Substitutions in a nanobody modelled against an Arenibaculum ribbon-helix-helix protein

Target, a ribbon-helix-helix domain-containing protein from Arenibaculum sp. (possibly one domain of it): MTDPAREDGVRMPRSANPQSQVTRTVVVRGHRTSIRMESVFWHLIESISTTEGLGVDDLLSEIDARRGQLTLTAAVRVFAVTYFKDAPPPR

Starting nanobody, numbered sequentially like the target: QVQLQESGGGLVQPGGSLRLSCAASGSISNVFVMGWYRQAPGKQREPVAISVSGRLTEYAEPVKGRFTISRDNAQNKVYLQMNSLKPEDTAVYYCWLLREEGLQFSWGQGTQVTVSS

This is the structural model for those sequences.
Amino acid sequence: MTDPAREDGVRMPRSANPQSQVTRTVVVRGHRTSIRMESVFWHLIESISTTEGLGVDDLLSEIDARRGQLTLTAAVRVFAVTYFKDAPPPR
Amino acid sequence: QVQLQESGGGLVQPGGSLRLSCAASGSISNVFVMGWYRQAPGKQREPVAISVSGRLTEYAEPVKGRFTISRDNAQNKVYLQMNSLKPEDTAVYYCWLLREEGLQFSWGQGTQVTVSS
Repeated sequence: MTDPAREDGVRMPRSANPQSQVTRTVVVRGHRTSIRMESVFWHLIESISTTEGLGVDDLLSEIDARRGQLTLTAAVRVFAVTYFKDAPPPR
Repeated sequence: QVQLQESGGGLVQPGGSLRLSCAASGSISNVFVMGWYRQAPGKQREPVAISVSGRLTEYAEPVKGRFTISRDNAQNKVYLQMNSLKPEDTAVYYCWLLREEGLQFSWGQGTQVTVSS
């Protein structure tokens, strides 16, 4: 059963502080887990998810599969930075 | 550690314009994310504008079409151009940066914007 309040809270920015830690329960490669990271990074992940047409859980699963020695949270941050550095200029 | 100082706030009539400036004490050329947020009296802070690597720019819905975030890497400054100001824009405005290296946040001290007749 999806928690509408939790989903609405994550998809609609709740915090004015981009550094504030936000915990979200997600499904990563078939396992429910909790991720705690800065609200700005959750916003960036949601933006990438929208641009790529890939659900957030699926996106996080792909990042997890390729994280190597990094923690999942560190891999998510590195992925977001790398993604936007390689993004084409806006039209 | 980069230090930030805002300026350019003040009192302006509805419909007027202001340009906020955020001076950084060091280079901003490798900043990953830059943004502005505001806090009105008695309200929670809210995001205003965000620019991600200069590739993605987003605005809060109440300010879309009226506010523009920009940067000048040579002068180490971030700007917020605010046009068609409304009383609802009255707040203290803060700039912030997230540096790519080390993923370190830096925060400004704020500048007051008052939109009133």

All structures and binding outcomes described here were predicted, and none was measured.

Design 1. The starting nanobody received Glu58→His/Trp96→Ile. Glu58, in CDR2, had hydrogen-bonded to target His43, and Trp96, in CDR3, had rested against target Pro18. The design ranked far lower than the start, and no reliable binding mode emerged. Losing a carboxylate partner for the histidine or an aromatic face for the proline could have been responsible, but the effects were not separable.

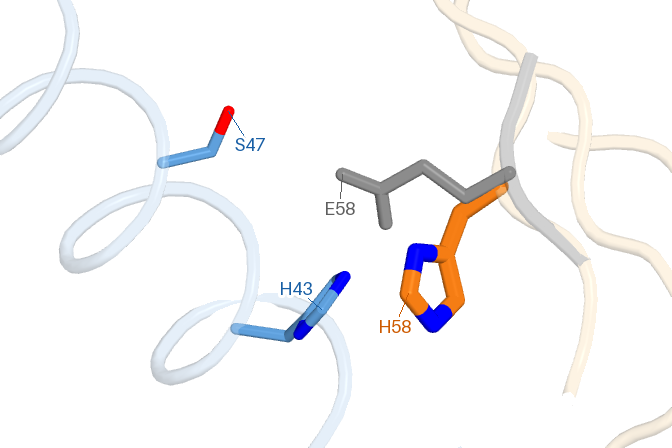
Glu58→His near target His43 and Ser47, with the variant laid onto the earlier pose (old side chain gray, new one orange, target residues blue). Each close-up shows one of several predicted models, with close polar atoms joined by dashes; the text goes by what most predictions agree on, which may be fewer bonds.

Design 2. Phe32→Leu altered a CDR1 residue that lay against the target's helical residues Phe41, Leu44, Val81 and Phe84. The substitution was predicted to be highly damaging. Leu32 reached only Val81, and although binder Val33 gained contact with target Val40, binder Ser53 lost target Phe84. Leucine was probably too small to span this hydrophobic patch as the flat ring had.

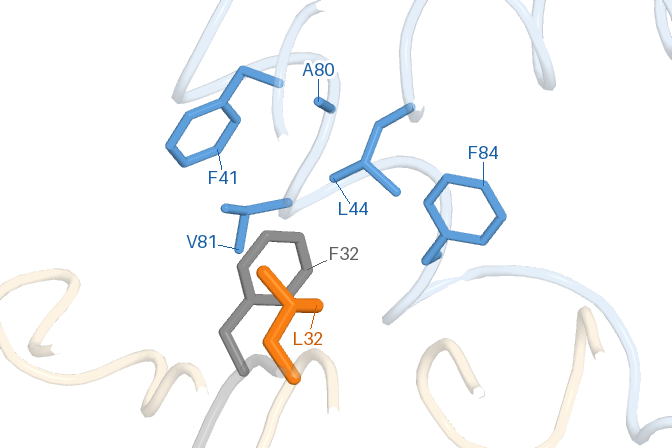
Phe32→Leu with target Phe41, Leu44, Ala80, Val81 and Phe84.

Design 3. Phe32→Pro/Val33→Leu replaced the same ring along with its neighbor, which had only grazed target Val40 and Leu44. This pair ranked far below the start, and the complex could not be modelled with confidence. Loss of the ring was a plausible cause, although proline's backbone constraint or the larger residue at 33 may have contributed.

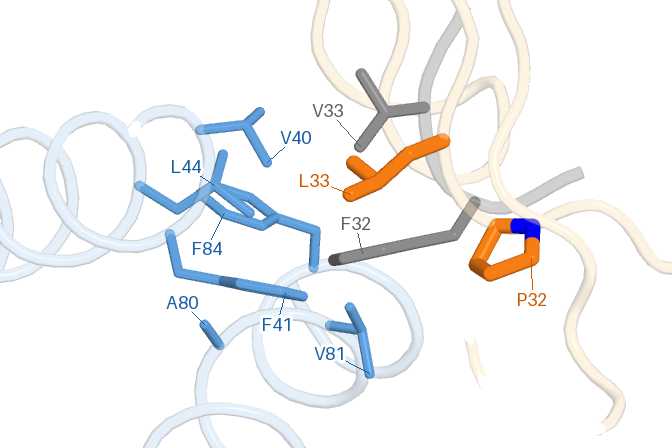
Phe32→Pro/Val33→Leu with target Val40, Phe41, Leu44, Val81 and Phe84.

Design 4. In Arg55→Lys/Phe105→Trp, the CDR2 arginine had hydrogen-bonded to the backbone of target Ala87, and the CDR3 phenylalanine had contacted target Pro18, Gln19, Glu38 and Val40. The design ranked higher and became the current lead, so both substitutions were carried forward. Lys55 hydrogen-bonded to the target backbone at Phe84, Lys85 and Ala87, and lay along Phe84, Ala87, Pro88 and Pro89. Trp105 kept its predecessor's partners. A compact ammonium group may have suited the carbonyls exposed at the helix end, and the larger indole may have covered its site better, but neither substitution was tested alone.

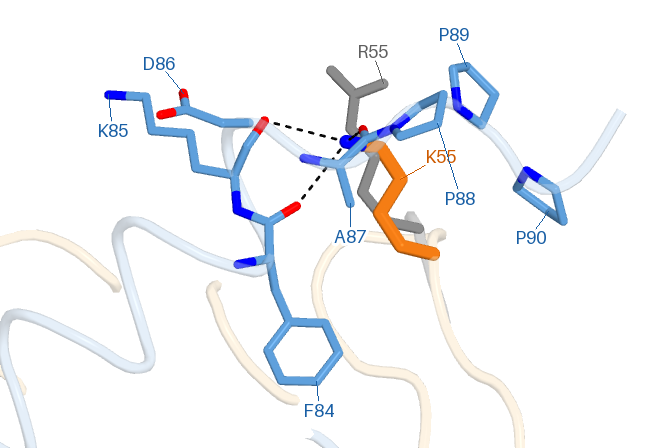
Arg55→Lys beside the target segment from Phe84 to Pro90.

Design 5. Phe32→Leu was made again, now in the current lead, where the ring touched target Phe41, Leu44, Ala80, Val81 and Phe84. It was predicted to be very harmful, and no dependable pose was found. The substitutions at 55 and 105 apparently could not compensate for a smaller side chain in this patch.

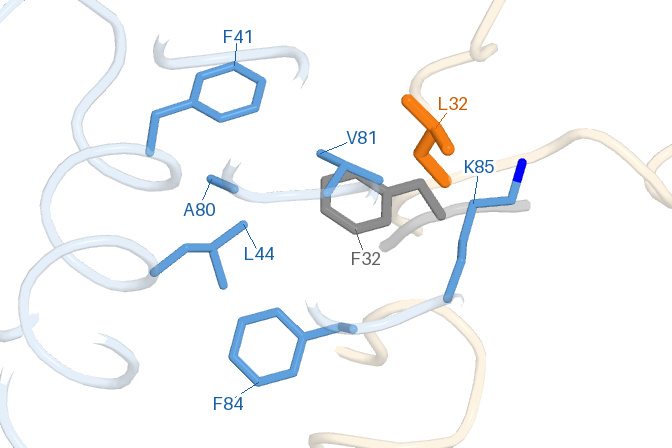
Phe32→Leu with target Phe41, Leu44, Ala80, Val81, Phe84 and Lys85.

Design 6. Tyr59→Asp changed a CDR2 residue that had no consistent contact with the target. The result ranked far lower than the current lead. Asp59 only brushed target Met12, and binder Glu58 lost its contact with target Arg11. These small shifts did not explain so large a drop; the tyrosine may have supported the nanobody's own structure.

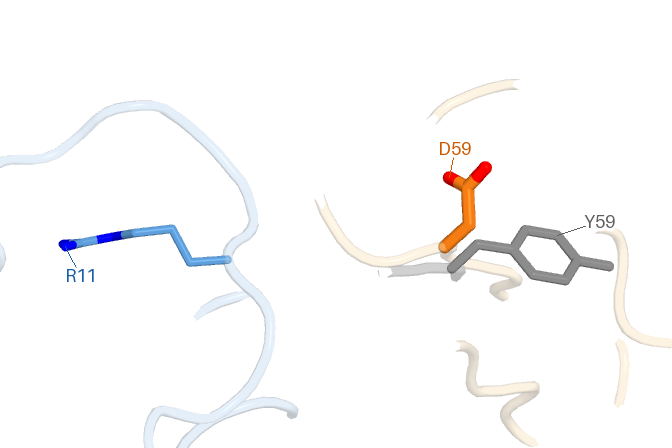
Tyr59→Asp near target Arg11.

Design 7. Gly54→Lys/Glu100→Gln combined a CDR2 position that skimmed target Pro90 with a CDR3 glutamate that contacted target Val81 and formed a salt bridge with target Lys85. Together they were predicted to be strongly damaging. Lys54 found no steady partner, Gln100 retained only Val81, and binder Lys55 lost its hydrogen bond to the target Phe84 backbone. Removing the charge pair may have mattered, as may replacing a flexible glycine next to Lys55.

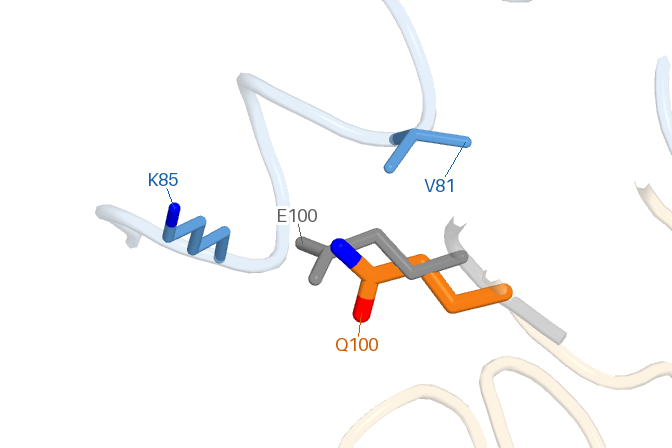
Glu100→Gln with target Val81 and Lys85.

Design 8. Val52→Leu/Glu58→Gln altered CDR2, where the valine had sat against target Leu44 and Phe84, and the glutamate had touched target Arg11 and hydrogen-bonded to His43. The design fell far lower in rank than the current lead and lacked a credible pose. Leucine may have crowded a snug site, or the neutral amide may have been a poorer partner for the arginine and histidine.

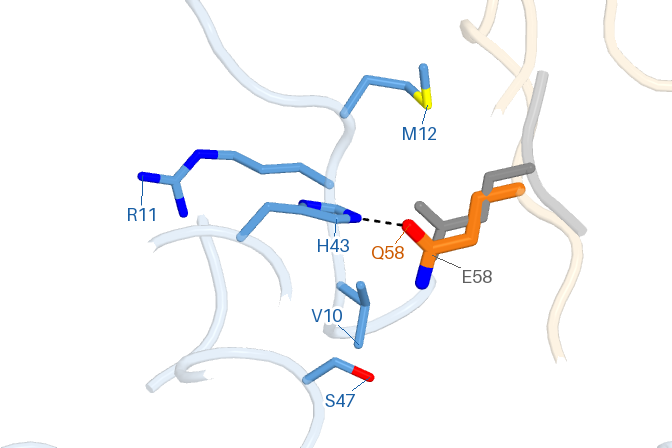
Glu58→Gln with target Val10, Arg11, Met12, His43 and Ser47.

Design 9. Ile50→Tyr/Lys55→Ile replaced a CDR2 residue in marginal contact with target His43 and the lysine that bonded to the target backbone at Phe84, Lys85 and Ala87. The prediction was that this pair was very harmful, and the binder's placement was uncertain. An isoleucine side chain cannot donate hydrogen bonds, which offered one explanation, while the bulk of Tyr50 offered another.

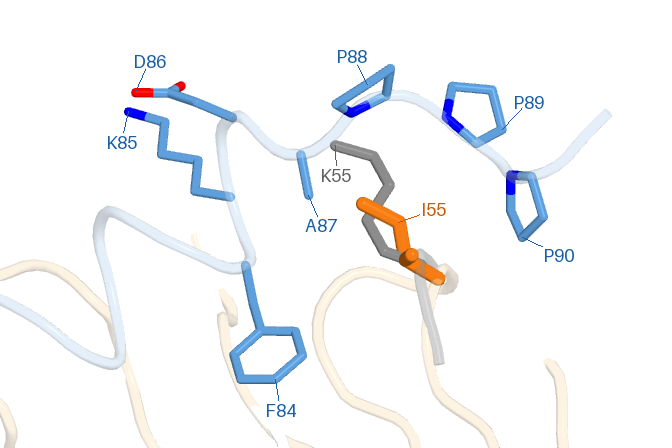
Lys55→Ile beside target residues Phe84 through Pro90.

Design 10. Leu98→Gly removed a CDR3 side chain that had leaned on target Phe41. The substitution ranked far lower than the current lead and gave no trustworthy complex. Glycine probably left the aromatic ring partly uncovered and may also have loosened the loop.

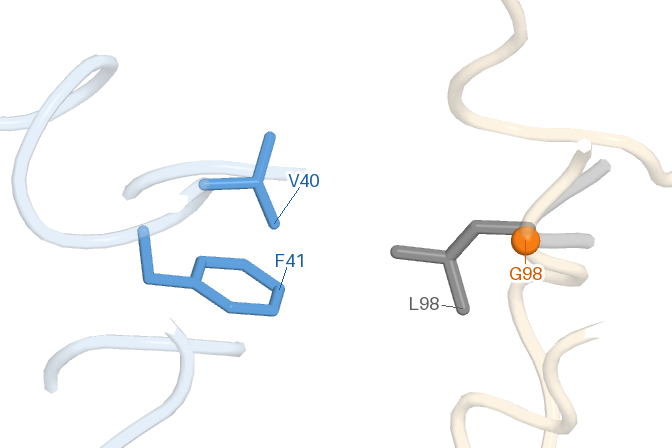
Leu98→Gly with target Val40 and Phe41.

Design 11. Leu98→Met placed an unbranched hydrophobic side chain at the same contact with target Phe41. It was predicted to be harmful, though less so than glycine. Met98 still touched Phe41, while binder Glu58 lost target Arg11. Retaining nonpolar bulk seemed to preserve the pose, but the more flexible methionine may have fitted less closely than leucine.

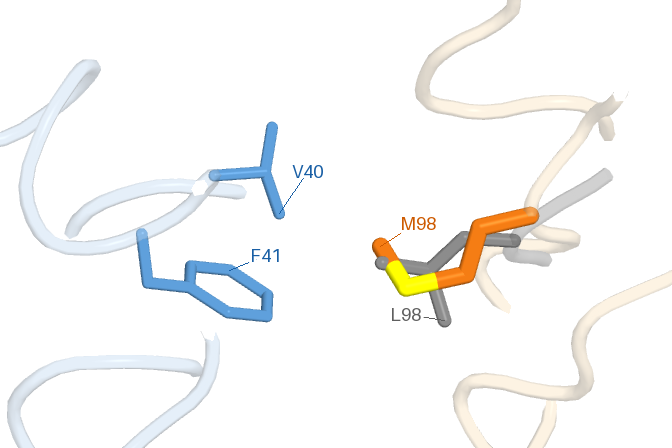
Leu98→Met with target Val40 and Phe41.

Design 12. In Ser53→Arg/Glu100→Gly, the CDR2 serine had touched target Phe84, and the glutamate had contacted target Val81 and paired with Lys85. This design ranked lower than the current lead. Arg53 lay against Phe84 and Lys85, whereas Gly100 made no lasting contact. Trading a salt bridge for a positive charge near Lys85 was a likely cost, although the share of each substitution was unknown.

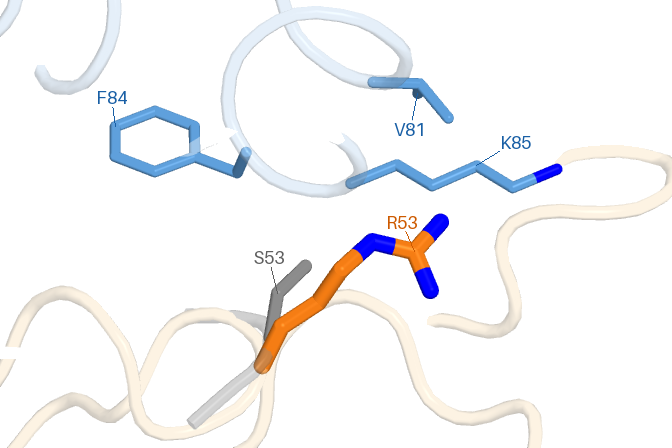
Ser53→Arg with target Val81, Phe84 and Lys85.

Design 13. Leu98→Asn exchanged the leucine against target Phe41 for a polar residue of roughly similar shape. It was predicted to be severely damaging, with no well-defined pose. Taken with glycine and methionine, this suggested that the position needed a sizeable nonpolar side chain, since an amide is costly to bury without hydrogen-bond partners.

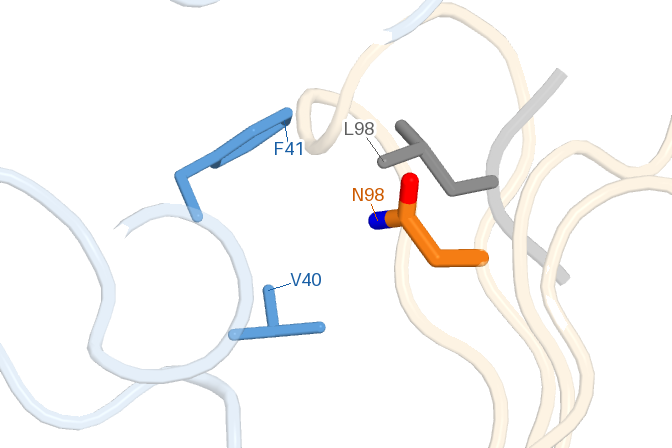
Leu98→Asn with target Val40 and Phe41.

Design 14. Phe32→Val/Trp105→Tyr changed the ring on the target's helical patch and the indole that touched target Pro18, Gln19, Glu38 and Val40. The pair ranked far below the current lead. Val32 kept only Val81, and Tyr105 only Gln19 and Val40. New contacts from binder Val33 to target Leu44, and from binder Tyr37 to target Ala16 and Pro18, did not compensate. The shrunken footprint at 32 resembled that of leucine in design 2, although Tyr105 may have added to the loss.

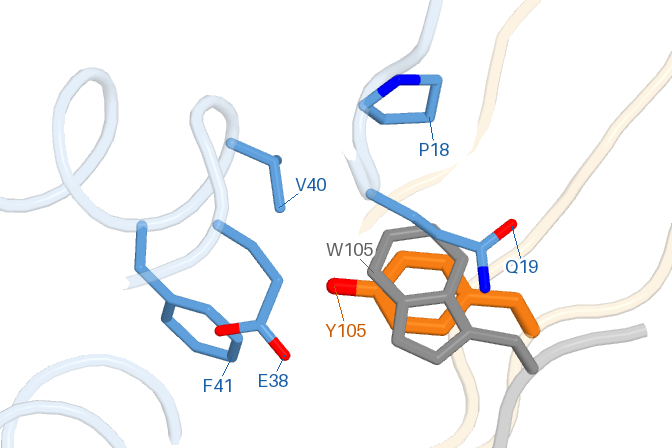
Trp105→Tyr with target Pro18, Gln19, Glu38, Val40 and Phe41.

Design 15. Leu103→Val shortened a CDR3 side chain that had rested on target Phe41 and Arg77. The substitution was predicted to be harmful. Val103 made only glancing contact with target Glu38, Phe41 and Arg77, and binder Glu58 lost target Arg11. Valine probably lacked the reach to fill this site.

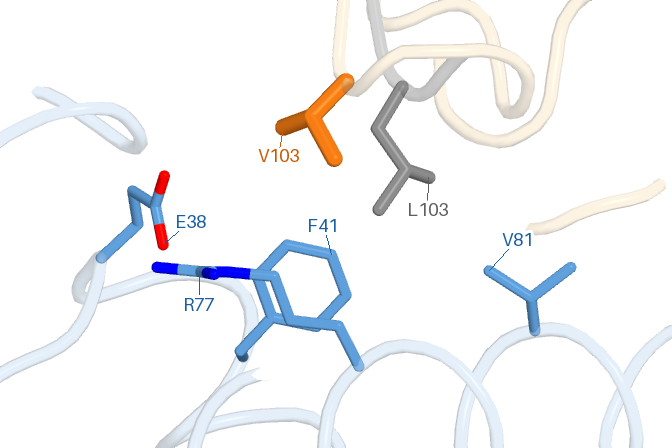
Leu103→Val with target Glu38, Phe41, Arg77 and Val81.

Design 16. Glu58→Trp replaced the glutamate that touched target Arg11 and hydrogen-bonded to His43. The design ranked far lower than the current lead, and its binding mode was unresolved. Unlike designs 1 and 8, it changed position 58 alone. All three were consistent with a preference for a carboxylate here, though the bulk of tryptophan may also have interfered.

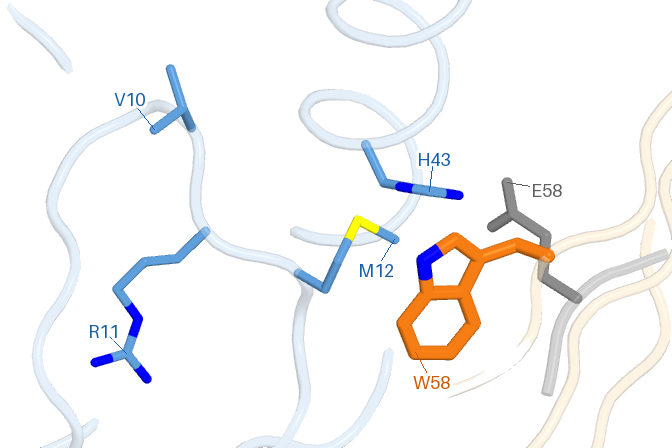
Glu58→Trp with target Val10, Arg11, Met12 and His43.

Design 17. Val52→Tyr introduced an aromatic ring where the valine had met target Leu44 and Phe84. This was predicted to be highly damaging, and no convincing pose was obtained. As with leucine in design 8, the site may have had no room for a side chain larger than valine.

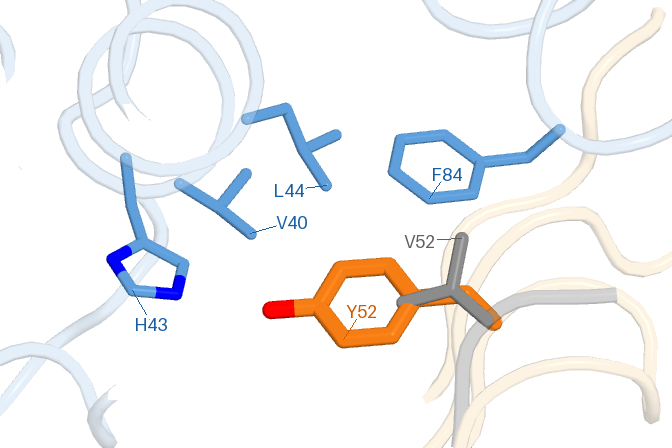
Val52→Tyr with target Val40, His43, Leu44 and Phe84.

Design 18. Leu103→Phe enlarged the side chain lying against target Phe41 and Arg77. The substitution was predicted to be advantageous, and the design became the current lead. Phe103 kept both partners and extended to target Val81. The rank order of valine, leucine and phenylalanine suggested that this site rewarded greater hydrophobic coverage, with a ring well suited to its aromatic and arginine neighbors. Binder Glu58 lost target Arg11 here too, so that contact seemed dispensable and was unlikely to explain the earlier drops by itself.

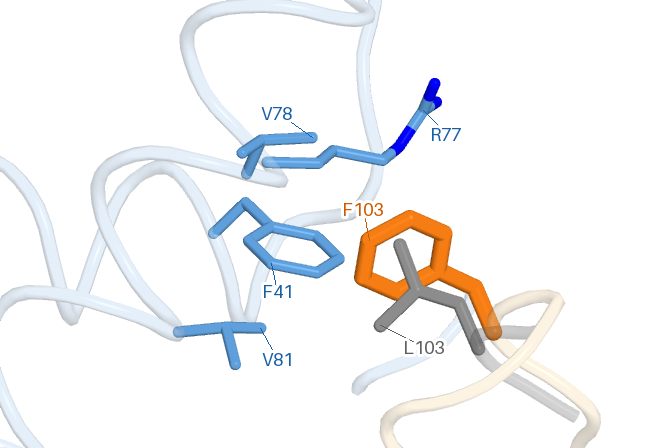
Leu103→Phe with target Phe41, Arg77, Val78 and Val81.

Design 18 was the best overall. It carried Arg55→Lys/Leu103→Phe/Phe105→Trp, ranked higher than the start and had a confidently predicted interface.

Final nanobody: QVQLQESGGGLVQPGGSLRLSCAASGSISNVFVMGWYRQAPGKQREPVAISVSGKLTEYAEPVKGRFTISRDNAQNKVYLQMNSLKPEDTAVYYCWLLREEGFQWSWGQGTQVTVSS

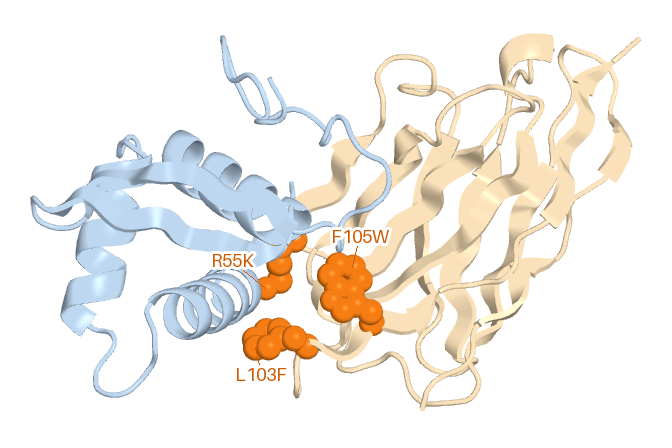
The whole final complex, with the target in pale blue, the binder in pale orange and the side chains that differ from the start as orange spheres.

The predictions favored close hydrophobic coverage of the target's helical patch of Phe41, Leu44, Ala80, Val81 and Phe84. On the binder, this meant phenylalanine at 32, a small valine at 52, leucine at 98 and phenylalanine at 103, the last also reaching target Arg77. Beside this patch, binder Trp96, Trp105 and Trp107 lay against target Pro18, although none was varied alone.

Around the hydrophobic center, the preferred models kept matched polar groups: binder Glu58 for target His43, Glu100 for target Lys85, and Lys55 for the target backbone at Phe84, Lys85 and Ala87. Evidence for positions 55 and 100 came only from paired substitutions.

The predictions disfavored smaller nonaromatic residues at binder position 32, added bulk at 52, glycine or a polar residue at 98 (and methionine to a lesser degree), a shorter side chain at 103, and loss of either glutamate. They also favored keeping binder Tyr59, even though it made no steady contact with the target.